# Fitting a nanobody to the helices of KhpA

The helical face of KhpA, a bacterial RNA-binding protein, mixes nonpolar methionine, leucine and alanine side chains with charged ones. A binder must cover the greasy surface without burying charges that lack partners. Here, variants of a nanobody were each compared with the best design so far, called the working design. All structures and binding outcomes were computed, and none was measured.

Target sequence: MRDLVAMMARGIVDRPDAVRVDIIEPGTDALLELSVDPDDLGHVIGRQGRTARALRQALGAAAAKQDRQAGLEIAD

Starting nanobody: QLQLVESGGGLVQAGGSLRLSCTASGSTGYMGWFRQGPGKEREFVAVIGVGDDYRYYVDSVKGRFTISRDNAKNTLYLQMNSLKSEDTAVYYCAAVEEDSHKKLYWGKGTRVTVSS

Computed backbone of the complex, before any changes:
Amino acid sequence: MRDLVAMMARGIVDRPDAVRVDIIEPGTDALLELSVDPDDLGHVIGRQGRTARALRQALGAAAAKQDRQAGLEIAD
Amino acid sequence: QLQLVESGGGLVQAGGSLRLSCTASGSTGYMGWFRQGPGKEREFVAVIGVGDDYRYYVDSVKGRFTISRDNAKNTLYLQMNSLKSEDTAVYYCAAVEEDSHKKLYWGKGTRVTVSS
């Protein structure tokens, strides 16, 4: 799950080396946090939040395949 | 150093189909397709997991595009059906190395033009 979010985020930002994904809460109801360069925040949120929604949906689908749930927070 | 080479782009009429390929020089973890349209930012299209057991598509292509991979050939595919003018973009293959998750490798891109 963490590697999926990192891969997707690195693909859309200008500074991929600044991308970090941390596990805030592990377990069956996990919470991950995505950190990016401040200048890339708009890229990961996207117009009308469409990119952030895609990240959360992709993460949710990956978690569901393992009978888990996972949330994503985008650090500002 | 992982190297990626895309092929299969071209000019196609709206409603048509294209199949993109991407061959990697070695074993990969997650692989995916990104695209950048004229005057637009690069956007995510689809991602596939290592075992072909996980696939995810952005809403705008869901039901029209199919991502797949052949691990024996280190090759990623994107079947694009029911193409629309808004699908016009340079399509980029991207992958992480199987044993390293810190660096994303890119191909040079393949151009897809959908005429109306």
């Amino acid at each position: 799950m963490r590697d999926l979010v990192a891969m997707m985020a690195r693909g859309i930002v200008d500074r991929p080396d600044a991308v970090r994904v941390d596990i805030i809460e592990p377990g069956t109801d996990a919470l991950l946090e995505l950190s990016v360069d401040p200048d890339d925040l708009g890229h990961v949120i996207g117009r009308q939040g469409r990119t952030a929604r895609a990240l959360r949906q992709a993460l949710g689908a990956a978690a569901a395949k393992q009978d888990r749930q996972a949330g994503l927070e985008i650090a500002d | 150093q992982l190297q990626l080479v895309e092929s299969g782009g071209g000019l196609v009429q709206a409603g048509g189909s294209l199949r993109l390929s991407c061959t990697a020089s070695g074993s990969t973890g997650y692989m995916g397709w990104f695209r950048q349209g004229p005057g637009k930012e690069r956007e995510f299209v689809a991602v596939i997991g290592v075992g072909d057991d996980y696939r995810y598509y952005v809403d705008s292509v869901k039901g029209r595009f199919t991502i797949s991979r052949d691990n024996a050939k280190n090759t990623l595919y994107l079947q694009m059906n029911s193409l629309k003018s808004e699908d016009t973009a340079v399509y980029y293959c991207a992958a992480v190395e199987e044993d390293s998750h810190k660096k994303l490798y890119w191909g040079k891109g393949t151009r897809v033009t959908v005429s109306s």

Numbering runs sequentially along each chain rather than by an antibody scheme. Residues belong to the nanobody unless marked as the target's.

## 1. G32N/Y56E

G32N/Y56E greatly reduced predicted binding. Y56 had rested against target Q57 and A58 and hydrogen-bonded to that glutamine, while G32 grazed target M7. No reliable pose emerged, but exchanging an aromatic ring for a carboxylate plausibly cost packing.

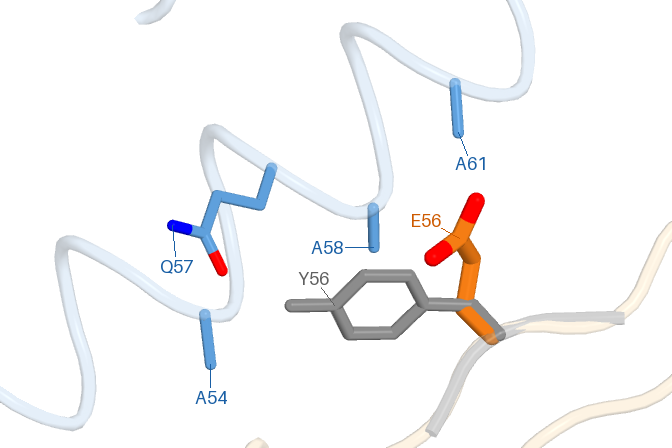
Y56E laid onto the earlier design's pose, with the old side chain gray, the new one orange, and target A54, Q57, A58 and A61 blue. The close-ups each come from a single predicted structure, whose polar contacts are dashed; only those that persist from model to model count as bonds in the text.

## 2. Y30G/H101R

Y30G/H101R was predicted to be strongly deleterious. Y30 had covered target D3 and L4, and H101 had hydrogen-bonded to target D3 and, through its backbone, target R10. Glycine cannot replace a ring's surface, though the variant's placement was too uncertain to show what was lost.

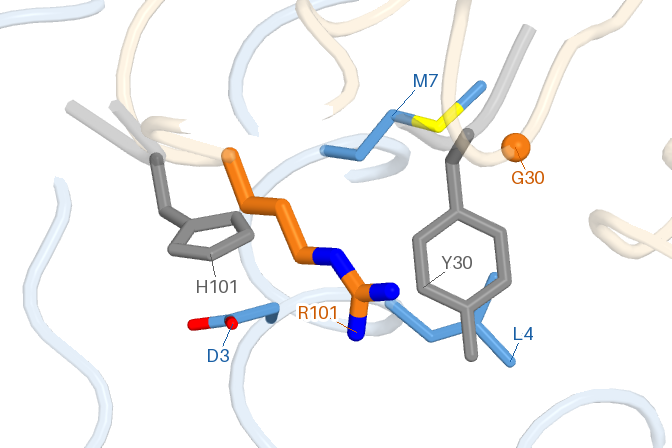
Y30G and H101R beside target D3, L4 and M7.

## 3. G32D/L104E

With G32D/L104E, predicted binding fell sharply. L104 had lain against target M7 and R10. The nanobody now adopted a different pose, with D32 salt-bridged to target R53 and E104 against target R56. The acids probably suited the original nonpolar surroundings poorly.

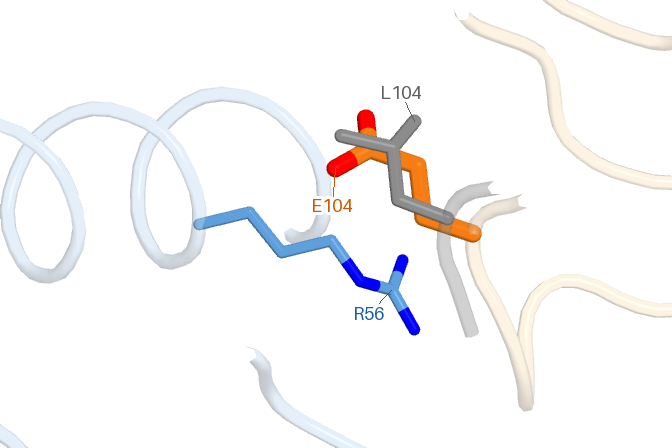
L104E near target R56, with the old binder laid onto the new pose.

## 4. Y30V/H101E

Y30V/H101E was predicted to destabilize the complex. V30 touched target M7 instead of target D3 and L4. E101 kept none of the histidine's contacts, perhaps because target D3 repelled it. Y54 also lost its hydrogen bond to the backbone of target A58 and its contact with target A61.

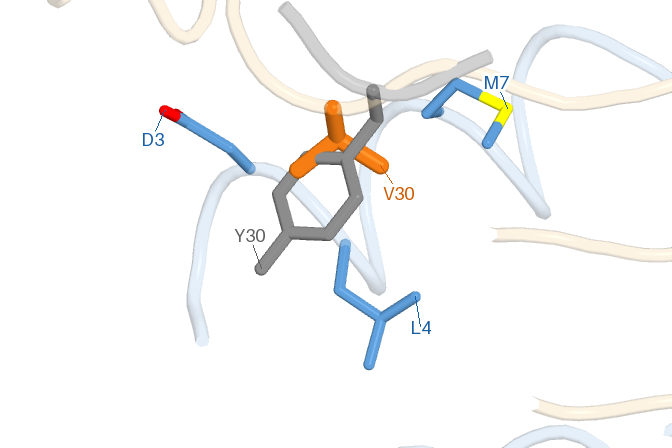
Y30V with target D3, L4 and M7.

## 5. G32Y/D53E

G32Y/D53E reduced predicted binding. Y32 reached target L4, M7 and M8, but Y30, V47 and Y54 each surrendered some packing, suggesting crowding by the new ring. E53 only brushed target K65, to which the D53 backbone had hydrogen-bonded.

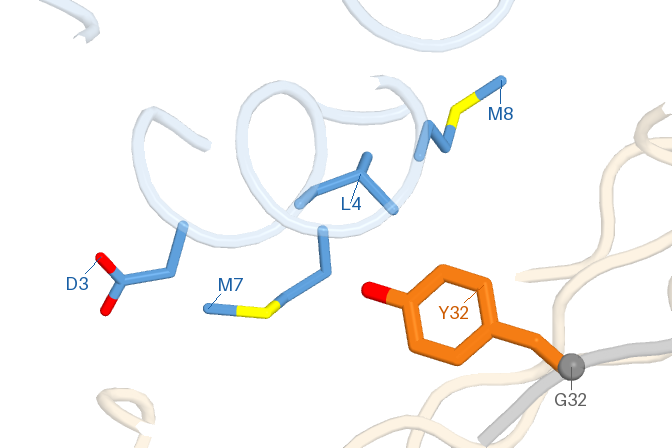
G32Y among target D3, L4, M7 and M8.

## 6. Y56W/K102G

Y56W/K102G greatly improved predicted binding and became the working design. W56 gave up the hydrogen bond to target Q57 and lay against target M8, A54 and A58, while F44 gained contacts with target I12, T51 and A54. G102 preserved the backbone hydrogen bond to target R10. Broader nonpolar burial around the indole is a likely explanation, although the substitutions were not separated.

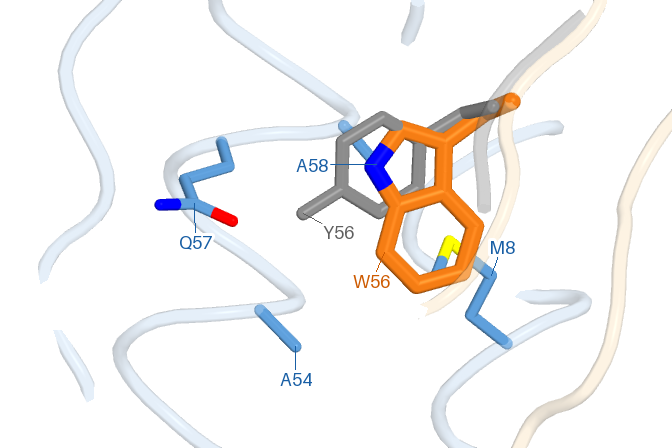
Y56W with target M8, A54, Q57 and A58.

## 7. G49E/G102K

G49E/G102K was predicted to be beneficial, and both substitutions were carried forward. E49 made no lasting target contact, and the restored lysine kept the same backbone bond to target R10. The gains lay elsewhere, including a salt bridge from D53 to target K65 and packing of Y30 against target M7, so the effect may have been indirect.

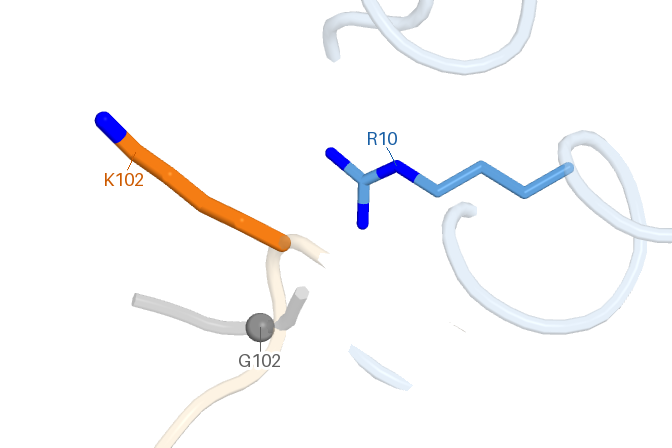
G102K beside target R10.

## 8. A94M/K102W

Predicted binding was much reduced by A94M/K102W. M94 pressed against target M7, and W102 spread over target D3, A6 and R10. However, H101 lost its packing against target D3 and its backbone bond to target R10, and L104 left target M7. The added bulk apparently displaced useful neighbors.

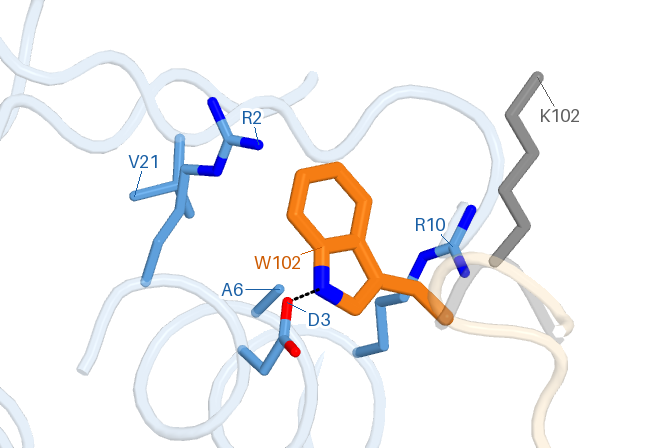
K102W with target R2, D3, A6, R10 and V21.

## 9. G32S/S100D

G32S/S100D was predicted to stabilize the complex, and both substitutions entered the working design. S32 settled against target M7, which glycine had only skimmed, although F34 lost contact with that methionine. Position 100 had no persistent contact before or after. Serine may have filled a small gap, but its contribution was not isolated.

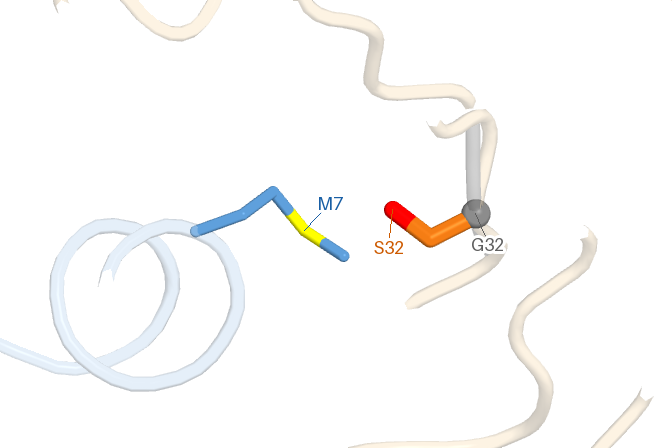
G32S next to target M7.

## 10. Y54F/W56Y

Y54F/W56Y lowered predicted binding. F54 retained its packing but, lacking a hydroxyl, lost the bond to the backbone of target A58. Y56 regained the hydrogen bond to target Q57 while leaving target M8 and A54, and F44 withdrew from target I12, T51 and A54. This reversal suggested that tryptophan also helped to seat F44.

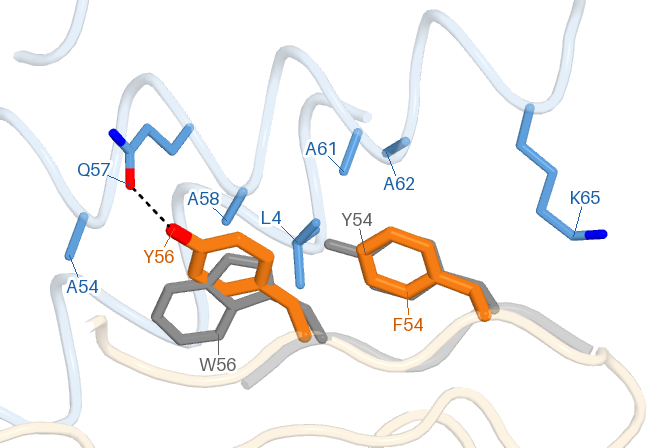
Y54F and W56Y with target L4, A54, Q57, A58, A61, A62 and K65.

## 11. D53G/W56Y

D53G/W56Y was predicted to be highly deleterious. Tyrosine at 56 again coincided with the same losses at F44, and G53 could not maintain the salt bridge to target K65. Losing both charge pairing and nonpolar packing could explain the size of the drop.

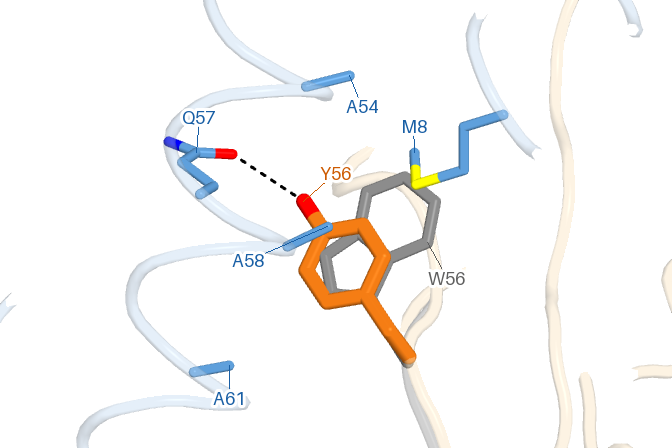
W56Y with target M8, A54, Q57, A58 and A61.

## 12. K102E/L104R

K102E/L104R severely reduced predicted binding. Previously, the K102 backbone had bonded to target R10, and L104 had covered target M7 and R10. No dependable pose was obtained, but arginine at 104 would presumably bring positive charge beside a methionine and another arginine.

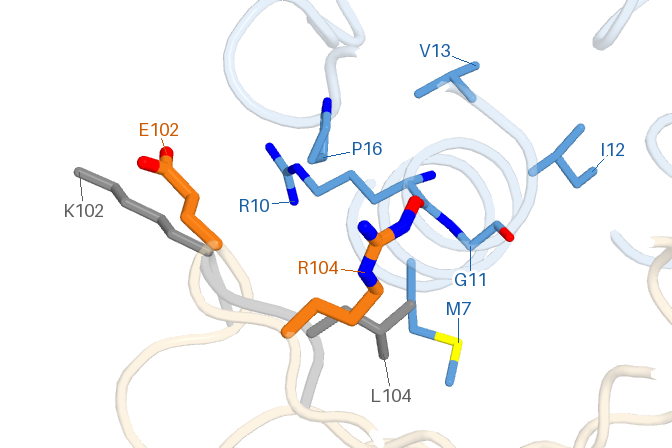
K102E and L104R near target M7, R10, G11 and I12.

## 13. S32G/Y54F

S32G/Y54F left predicted binding essentially unchanged, and the working design was retained. Contact with target M7 loosened, and F54 kept the ring's packing without the hydrogen bond to target A58. Neither the serine nor the tyrosine hydroxyl seemed essential, making W56Y the likelier cause of the loss in variant 10.

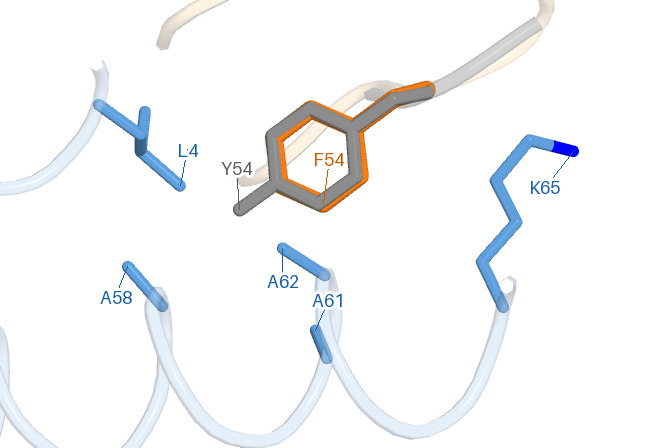
Y54F with target L4, A58, A61, A62 and K65.

## 14. D53E/V96L

D53E/V96L was predicted to be destabilizing. L96 reached target D3 as well as target M7, whereas E53 lost the salt bridge to target K65 despite keeping its charge. As in variant 5, glutamate scarcely met that lysine, suggesting that side-chain length mattered.

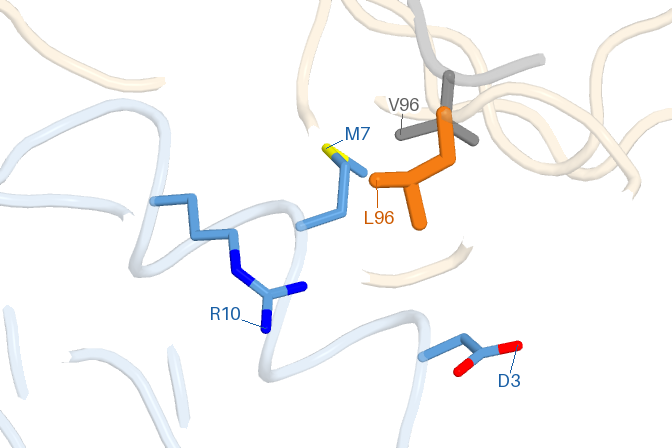
V96L beside target D3, M7 and R10.

## 15. S32R/Y54D

For S32R/Y54D, predicted binding dropped steeply. S32 had touched target M7, and Y54 had stretched across target L4, A61, A62 and K65. The variant could not be placed with confidence; burying charges at these largely nonpolar spots was probably costly.

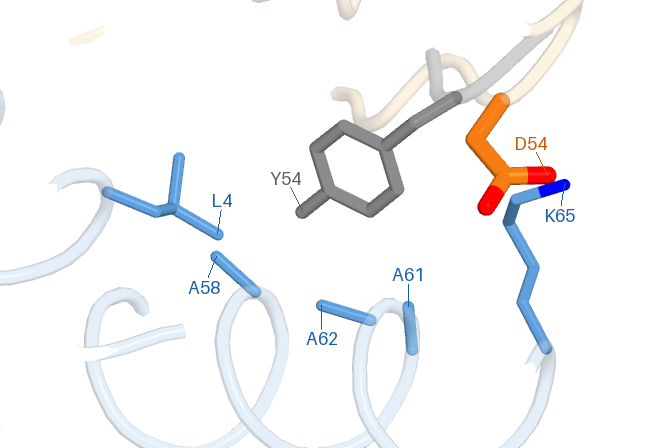
Y54D laid onto the earlier design's pose, with target L4, A58, A61, A62 and K65.

## 16. V96I/L104V

V96I/L104V was predicted to destabilize the complex greatly. Both positions still touched target M7, and V104 still met target R10. Elsewhere, D59 lost a hydrogen bond to target Q57, but the contacts did not explain so large a penalty.

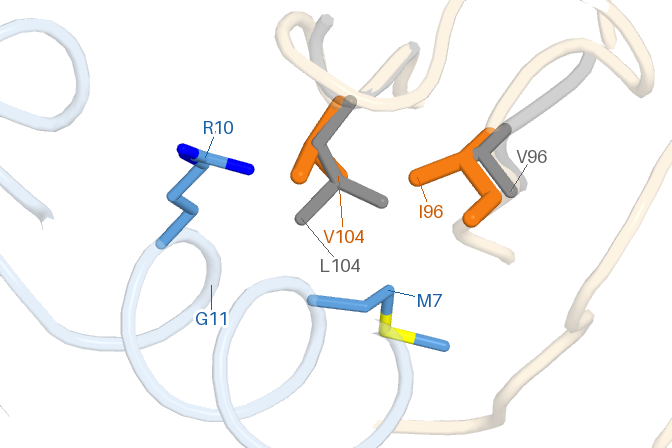
V96I and L104V with target M7, R10 and G11.

## 17. V47T/K102G

V47T/K102G was predicted to be roughly neutral and was not carried forward. V47 had packed against target M7 and M8, which the more polar T47 merely grazed, and G102 lost the backbone bond to target R10. These contacts appeared to tolerate loosening.

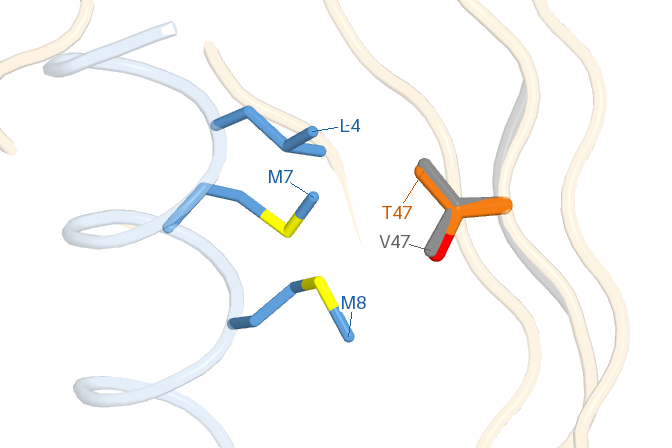
V47T near target L4, M7 and M8.

## The overall best design

Variant 9 ranked highest. It differed from the start by G32S/G49E/Y56W/S100D, with greatly improved predicted binding and a confidently modelled interface.

Final nanobody: QLQLVESGGGLVQAGGSLRLSCTASGSTGYMSWFRQGPGKEREFVAVIEVGDDYRWYVDSVKGRFTISRDNAKNTLYLQMNSLKSEDTAVYYCAAVEEDDHKKLYWGKGTRVTVSS

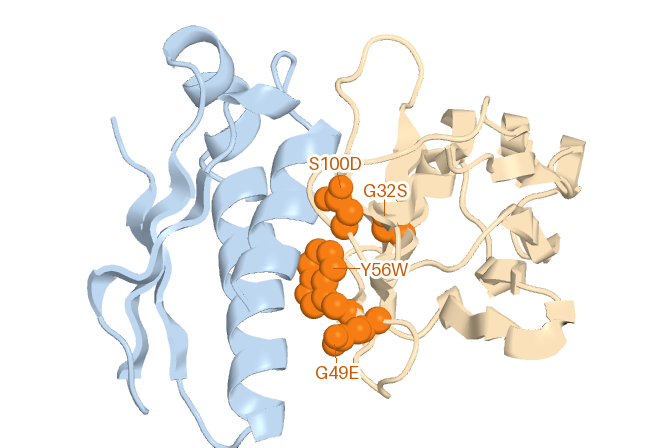
The final complex, with the target pale blue, the nanobody pale orange, and side chains that differ from the start as orange spheres.

## What KhpA wants from a binder

The predictions favored aromatic cover for the helices: tryptophan at 56 over target M8, A54 and A58, supported by F44; tyrosine or phenylalanine at 54 against target L4, A61 and A62; and tyrosine at 30 over target D3, L4 and M7. Around target M7, they favored serine or glycine at 32, valine at 96 and leucine at 104. Among the polar contacts, they favored aspartate at 53 for target K65 and histidine at 101 for target D3.

Because substitutions came in pairs, these individual preferences remain inferences. Taken together, the predictions argued against putting charges on the nonpolar patch, stripping away aromatic rings, and adding bulk that gains contacts at its neighbors' expense.